Biochemist: The target is a TIGR04255 family protein: MHLYGQDTMTIDPHTLHPAEDVPLGNLPPADPTLLGDAPLEVAVIEIRYTSSSSEISPETAAAFRDELVEDTGVDYPNIQPAVQQQMRIDFGANGVSQVAAESQGWQIASADGTLITLMPDILIMQINRYERWSTSVKPPLTVIVESLARLVKPSLVHRVGLRYVDRFHDSGFDSAAAWHGRIHDTLLGPVLNPDFGAGVQAAQQQVEIRIDDHHGALLRHGPVRDDSGKCVQYLLDTDVFRHSSFTFDPGQVVMSAERLNRTALSIFQSSVTDTYLKKLRAGGEG

The starting minibinder is: MKYSVYIRRITTNLDDPPLSSSSLPLDTPKPEILTMEEIREIVLDYLEANAPEGTTVDVEVRPED

This is the structural model for those sequences.
């Protein structure tokens, strides 16, 4: 399974647009060479937009699913109603207050592991079988945002987000410090302390990154134990997003997502050592 | 310290009761001694542990303003 970016061995002409090929801000260009031993657990694309309704009708959901099937050739046999509950709880000088809202939408699942959540104000595309951006993400995303424009007719986009959850595994690793030489020293931090680092039991971090005036990232990372409790894995959760508003346009949404992808790849390659990146590209045989 | 907790819960289990702030584990420990990531994890762990099949949860914690 390939993780990020484009397959450089098979260049897709639709991915050669210059603006989409560079990361945002001052982040370094990333090498799009596919990983033979990709640590990707899941990829999620999120589009938040303005809606005039609290619900998506069954007829709209069925039409949306039918357009996906027709335009992608992928079967979406599972369609279920879903409820979104949103709550904001404020903790301040006046005690606790809350605001809550509900909306009705749908979950639409493909046989190949794509889950689409369609709500009046948000679309979420979760990809569990990711191979490469140019085939696993961009074509179905393009269909999805075009169908969204036709059937839901959002007026304003508030956020486009791309989140990659990577879980690094090595069956011989039983401590956080074992990740030295694999995960970049700047992420490991206290784990590398020569006096107490071997004793670090937990080191979860959230790093907020300003990329430019319209884009940011949240990098959540740290060592985690596997289900057996015997191995220590490393979790890297990279959420890159555009947080400025723009008029809904399918081409601009897809272009934003492509720029977020190049940015996420740049952050990923800055989060691991060069030696480990080469090992991941070689497919773990080493 | 002033902060907000944002919860988005999407469920296909339509018989579930709505979210209520009174059921959340935010009374203890006290928020002013925890990091925002610790608060997020406490709320997320609670909601995931009590989530029925077909439910997903996302939690964000941000400083006020």
């Amino acid at each position: 399974m390939h993780l990020y970016g484009q397959d450089t061995m098979t260049i897709d002409p639709h991915t050669l647009h210059p603006a989409e090929d560079v990361p945002l801000g001052n982040l370094p260009p990333a090498d799009p060479t596919l990983l033979g031993d990709a640590p990707l657990e899941v990829a999620v694309i999120e589009i938040r937009y303005t809606s005039s309704s609290s619900e998506i009708s069954p007829e709209t959901a069925a039409a949306f699913r039918d357009e996906l099937v027709e335009d992608t050739g992928v079967d979406y046999p599972n369609i279920q109603p879903a409820v979104q509950q949103q709550m904001r709880i404020d903790f301040g000088a006046n005690g606790v207050s809350q605001v809550a809202a509900e909306s009705q939408g749908w979950q639409i699942a493909s046989a190949d592991g794509t889950l689409i959540t369609l709500m009046p104000d948000i679309l979420i595309m979760q990809i569990n079988r990711y191979e490469r951006w140019s085939t696993s993400v961009k074509p179905p995303l393009t269909v999805i945002v075009e169908s969204l424009a036709r059937l839901v007719k959002p007026s304003l986009v508030h956020r486009v987000g791309l989140r990659y959850v990577d879980r690094f595994h090595d069956s011989g690793f039983d401590s956080a410090a074992a990740w030295h030489g694999r995960i970049h020293d700047t992420l490991l931090g206290p784990v590398l302390n020569p006096d107490f680092g071997a004793g670090v039991q937990a080191a979860q971090q959230q790093v907020e990154i300003r990329i430019d005036d319209h884009h940011g990232a949240l990098l959540r990372h740290g060592p985690v134990r596997d289900d057996s409790g015997k191995c220590v894995q490393y979790l890297l959760d990279t959420d890159v997003f555009r947080h400025s508003s723009f008029t809904f346009d399918p081409g601009q949404v897809v272009m934003s997502a492509e720029r977020l992808n190049r940015t996420a790849l740049s952050i990923f390659q800055s989060s691991v050592t060069d030696t480990y990146l080469k090992k991941l590209r070689a497919g773990g045989e080493g | 310290m002033k902060y907000s907790v944002y919860i988005r819960r999407i469920t296909t289990n339509l018989d579930d009761p709505p979210l209520s702030s009174s059921s959340l584990p935010l009374d203890t420990p006290k928020p002013e001694i925890l990091t925002m990531e610790e608060i997020r994890e406490i709320v997320l762990d609670y909601l995931e542990a009590n989530a029925p099949e077909g439910t997903t949860v996302d939690v964000e914690v941000r400083p006020e303003d």

All structures and binding outcomes here are predictions, without experimental support.

How does E to I at binder position 60 affect recognition of the target?

Structural biologist: E60, on the second strand, has no stable target contact. Predicted recognition is essentially unchanged. Isoleucine finds no partner either, which probably explains the tie, although binder G54 gains a backbone hydrogen bond to target Q107. The starting design remains the current lead.

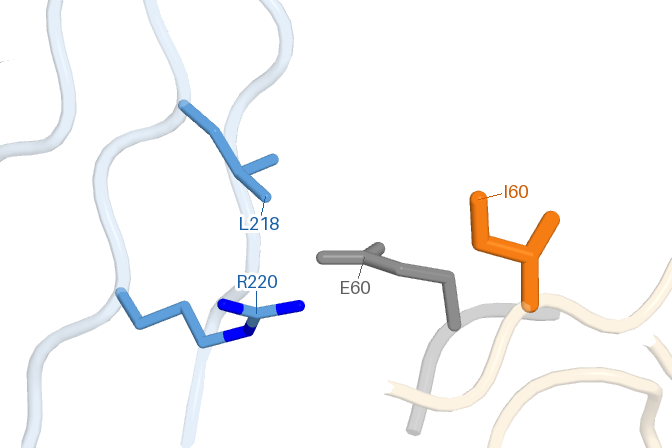
E to I at position 60 near target L218 and R220, with the old side chain gray, the new orange and target residues blue. Throughout, dashed lines are the polar contacts of just the one model drawn; some don't hold up in repeat predictions, and the text doesn't count them.

Biochemist: How would you categorise K to E at position 2, S to F at 20 and E to Q at 60?

Structural biologist: Loop residues K2 and S20 graze the target, at F91 to A93 and at M87 respectively; E60 is free. The mutant is predicted to be strongly affinity-reducing. E2 meets target G92, F20 meets M87 and A100, and Q60 brushes R48. However, binder S21 loses contacts with target I89 and Q98, and binder L14 with P81, suggesting a disturbed loop.

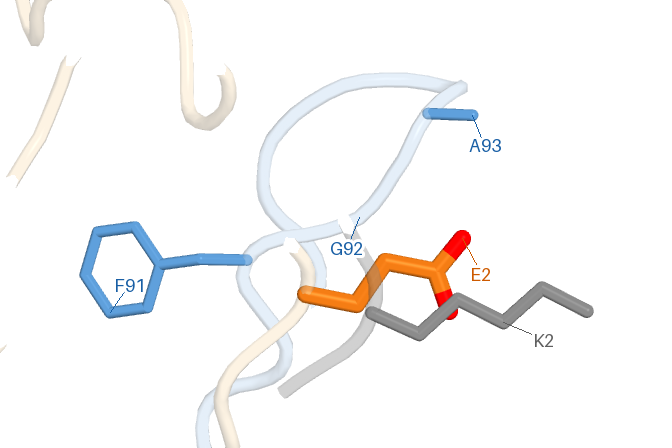
K to E at position 2, beside target F91, G92 and A93.

Biochemist: Can K to Y at position 2 with P to V at 31 out-bind the current lead?

Structural biologist: K2 only skims target F91 to A93, and P31, in the first helix, makes no lasting contact. Yes, in the prediction it can, and both substitutions are kept. Y2 lies against all three target residues and V31 against F91, while binder Y3 stops packing there. Covering that aromatic ring plausibly helps, though neither substitution is tested alone.

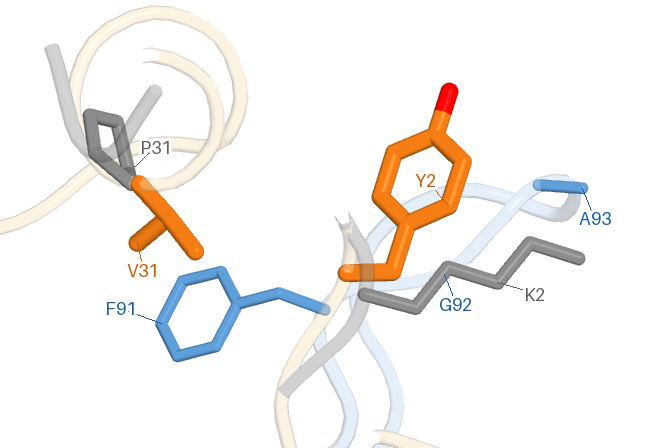
K to Y at position 2 and P to V at 31, with target F91, G92 and A93.

Biochemist: Where does T to V at position 28 stand?

Structural biologist: T28, also in that helix, lightly touches target F91, G95 and V96. The mutant is ahead in predicted binding and becomes the current lead. Valine settles against F91 and G95; replacing a hydroxyl with a methyl probably suits this nonpolar patch.

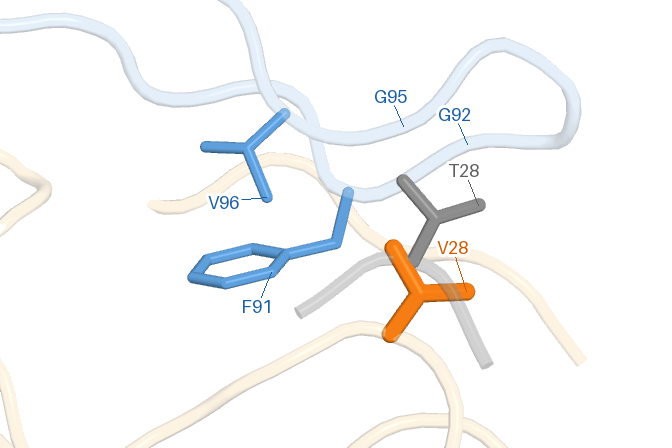
T to V at position 28, near target F91, G95 and V96.

Biochemist: Is it beneficial to combine S to P at position 4, R to S at 40 and E to S at 41?

Structural biologist: S4, on the first strand, hydrogen-bonds to target D90. In the second helix, R40 rests against target R220 and E41 grazes Q204. No, this is predicted to be severely detrimental. No reliable bound arrangement emerges. Proline may distort the strand, but its effect cannot be separated from the others.

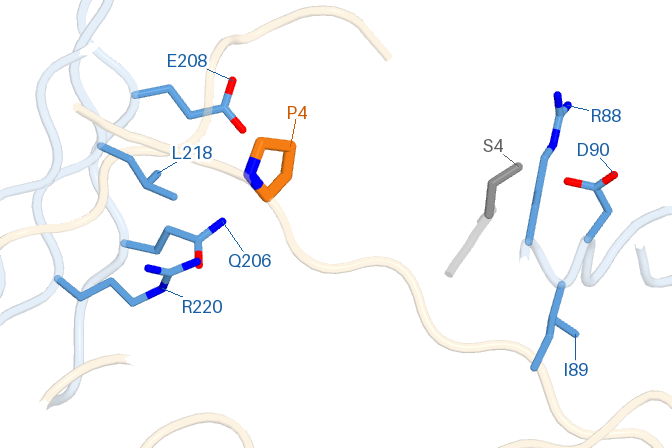
S to P at position 4, overlaid on the earlier pose, with target R88, I89 and D90.

Biochemist: What happens to recognition with S to D at position 4 and L to F at 26?

Structural biologist: S4 bonds to target D90, and loop residue L26 touches target F91. Predicted recognition suffers greatly. D4 puts a negative charge against D90, F26 has no steady partner, and binder V28 loses F91. Repulsion and lost packing could both contribute.

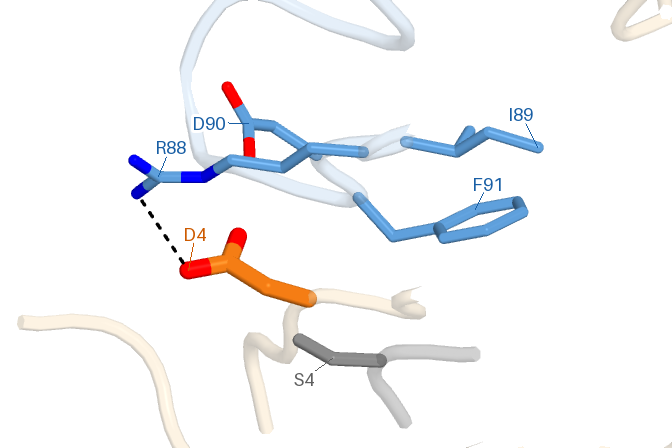
S to D at position 4, alongside target R88 to F91.

Biochemist: Which category fits Y to F at position 3?

Structural biologist: Y3, on the first strand, pairs with target F91 through the backbone. The substitution is computed to be strongly affinity-reducing. F3 keeps that pairing and adds packing, but binder S21 loses a hydrogen bond to target Q98, and binder V28 leaves G95. The contacts don't explain why removing a hydroxyl does this.

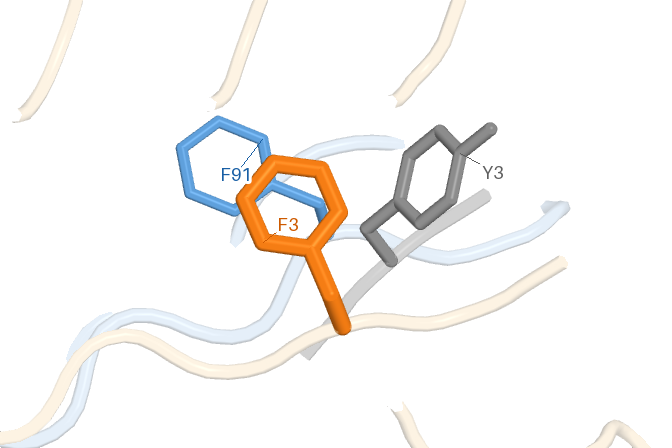
Y to F at position 3, beside target F91.

Biochemist: Can I to G at position 7 beat the current lead?

Structural biologist: I7 pairs its backbone with target M87. No, predicted binding falls short. The pairing survives, and contacts elsewhere are both gained and lost. Glycine's flexibility may make the strand less stable.

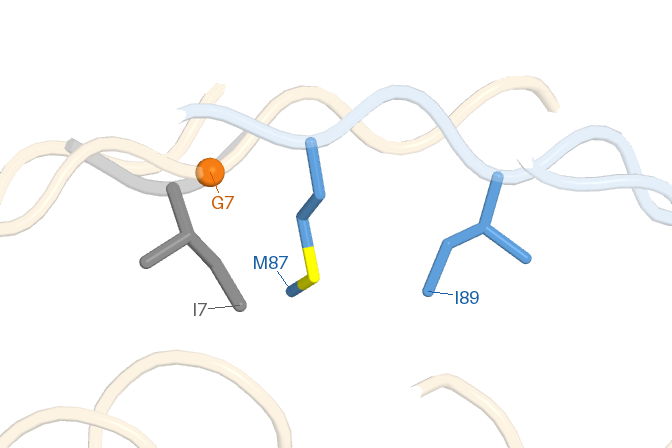
I to G at position 7, near target M87 and I89.

Biochemist: Where would you place T to V at position 12, S to E at 20 and E to T at 41?

Structural biologist: Loop residue T12 contacts target Q80, A82 and Q107; S20 skims M87 and Q98, and E41 skims Q204. The mutant is behind in modelled binding. V12 loses A82, E20 stays peripheral, and T41 has no stable contact. Those small losses may matter, but the cause is unclear.

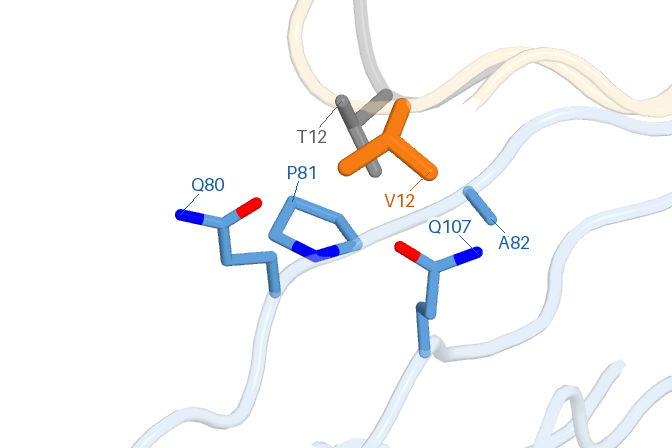
T to V at position 12, among target Q80, P81, A82 and Q107.

Biochemist: Do S to L at position 4, M to Y at 36 and R to A at 40 benefit engagement?

Structural biologist: S4 bonds to target D90, while on the second helix M36 brushes target E208 and R40 meets R220. No, they are predicted to be highly detrimental. Y36 gains a hydrogen bond to E208, but L4 merely rests against D90, A40 loses R220, and binder V28 leaves F91. The losses apparently outweigh the gain.

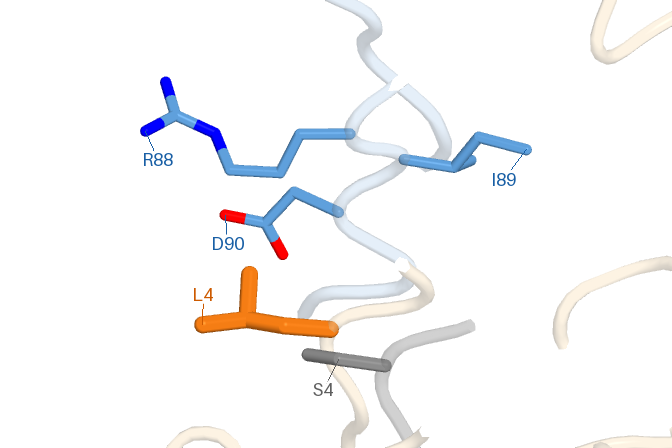
S to L at position 4, with target R88, I89 and D90.

Biochemist: How does recognition respond to T to F at position 11, L to M at 26 and R to D at 40?

Structural biologist: T11, on the first strand, pairs with target V83; L26 touches F91, and R40 touches R220. Predicted recognition suffers badly, and no credible complex forms. Aspartate might seem a natural partner for target R220, but there are no contacts to show which substitution is responsible.

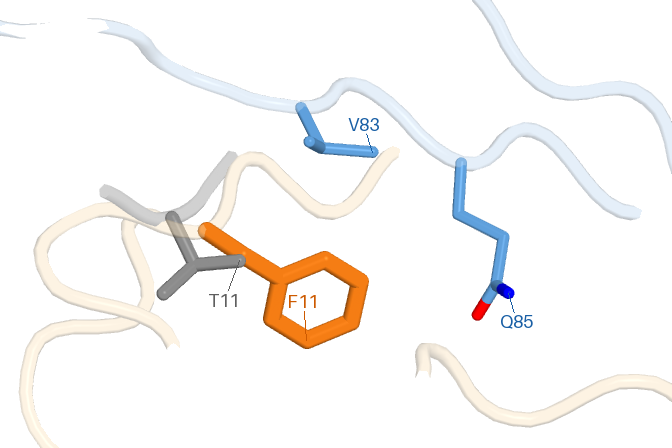
T to F at position 11, near target V83 and Q85.

Biochemist: How would you classify R to I at position 40 alone?

Structural biologist: R40 lies against target R220 despite their shared positive charge. The substitution is predicted to be sharply affinity-reducing. I40 has no steady contact and the binder shifts: its I39 reaches target F91, but V28 loses F91 and S21 loses contacts with I89 and Q98. Arginine may help hold the binder's orientation.

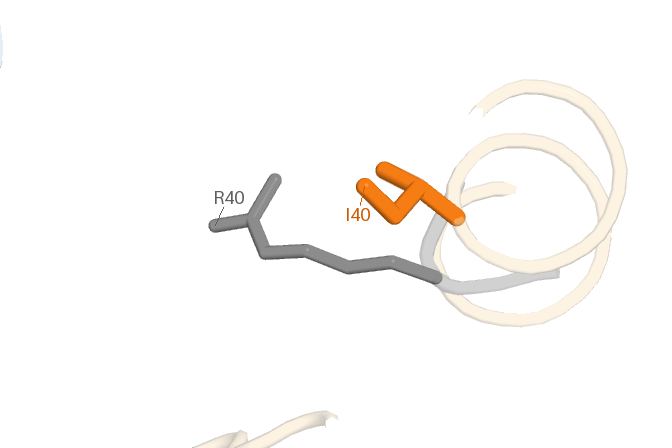
R to I at position 40, with no target residue close enough to draw.

Biochemist: Can I to F at position 7, R to Q at 8 and R to K at 40 out-bind the current lead?

Structural biologist: I7 pairs with target M87, R8 contacts target Q84, Q86 and I122 near R48, and R40 meets R220. No, predicted binding falls far short. F7 adds packing with M87 and I89. Q8 keeps the hydrogen bond to Q84 but loses packing there and with I122, while K40 retains the like charge without the packing. Arginine's reach and shape may matter at either position.

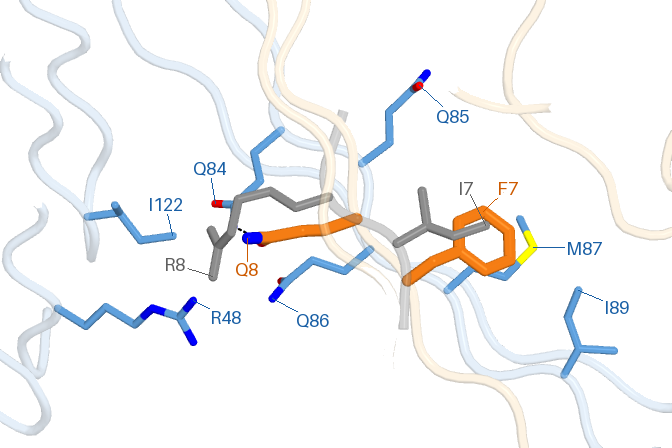
R to Q at position 8 and I to F at 7, with target Q84, Q86, M87, I89 and I122.

Biochemist: Where does Y to F at position 6 stand?

Structural biologist: Y6, on the first strand, leans on target R88. Predicted binding is level, so the current lead stays. Phenylalanine keeps that contact, suggesting the ring is sufficient.

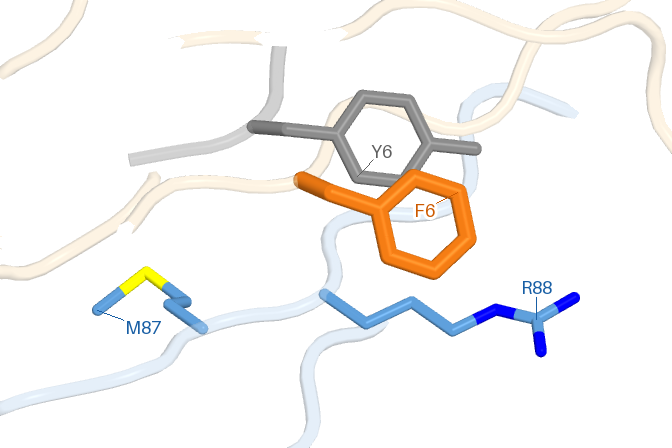
Y to F at position 6, beside target M87 and R88.

Biochemist: Are R to M at position 9, S to A at 21 and E to L at 64 beneficial?

Structural biologist: Strand residue R9 hydrogen-bonds to target Q85. In the loops, S21 contacts target I89 and Q98, and E64 sits near D90. Yes, they are predicted to be beneficial and are carried forward. M9 and A21 give up side-chain hydrogen bonds but keep backbone ones, and L64 rests against D90. Removing repulsion there may help, though no mutant isolates it.

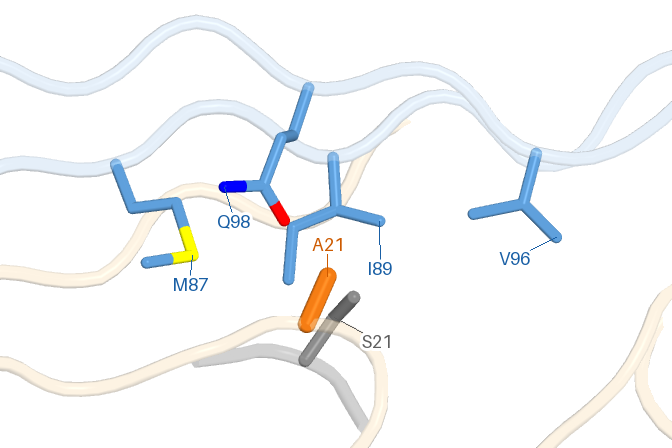
S to A at position 21, near target M87, I89, V96 and Q98.

Biochemist: What do D to F at position 16, S to D at 20 and T to I at 56 do for recognition?

Structural biologist: D16, in a loop, and T56, on the second strand, lack stable contacts; S20 grazes target M87 and Q98. Predicted recognition improves, and all three are kept. I56 nestles against target T117 and I124, the backbones of binder F16 and P17 hydrogen-bond to Q85, and D20 remains peripheral. Added packing and a better-seated loop may share the credit.

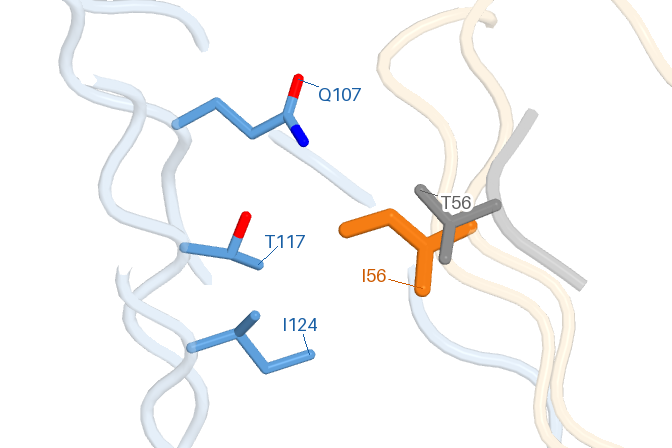
T to I at position 56, with target Q107, T117 and I124.

Biochemist: Which design is best overall?

Structural biologist: That mutant, predicted to bind far better than the start: MYYSVYIRMITTNLDFPPLDASSLPLDVPKVEILTMEEIREIVLDYLEANAPEGTIVDVEVRPLD

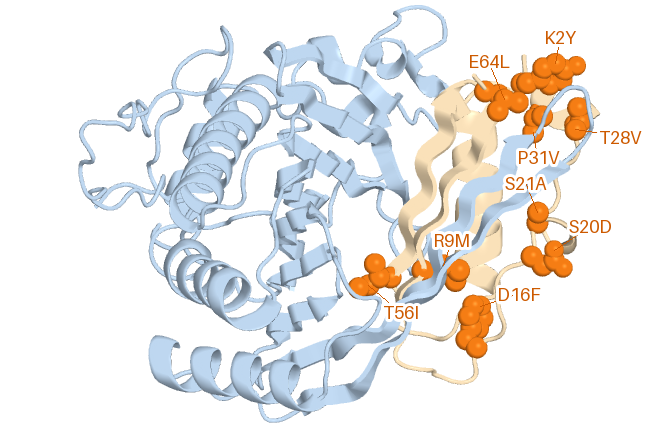
The final complex, with the target pale blue, the binder pale orange and substituted side chains as orange spheres.

Biochemist: What does this target want from a binder?

Structural biologist: The predictions favor a strand whose positions 3, 5, 7, 9 and 11 pair with the backbones of target F91, I89, M87, Q85 and V83. They favor nonpolar cover around F91 from binder Y2, V5, L26, V28 and V31, with V28 the only gain shown alone. Hydrophobic side chains at binder positions 56 and 64 accompany further improvements.

They also favor keeping binder Y3, an aromatic ring at 6 and R40, despite its like-charged neighbour, and, less certainly, S4 and R8. They discourage glycine at 7 and, judging from combined substitutions, proline in the pairing strand, acidic residues beside target D90, and changes that loosen the binder's loop from target I89 and Q98.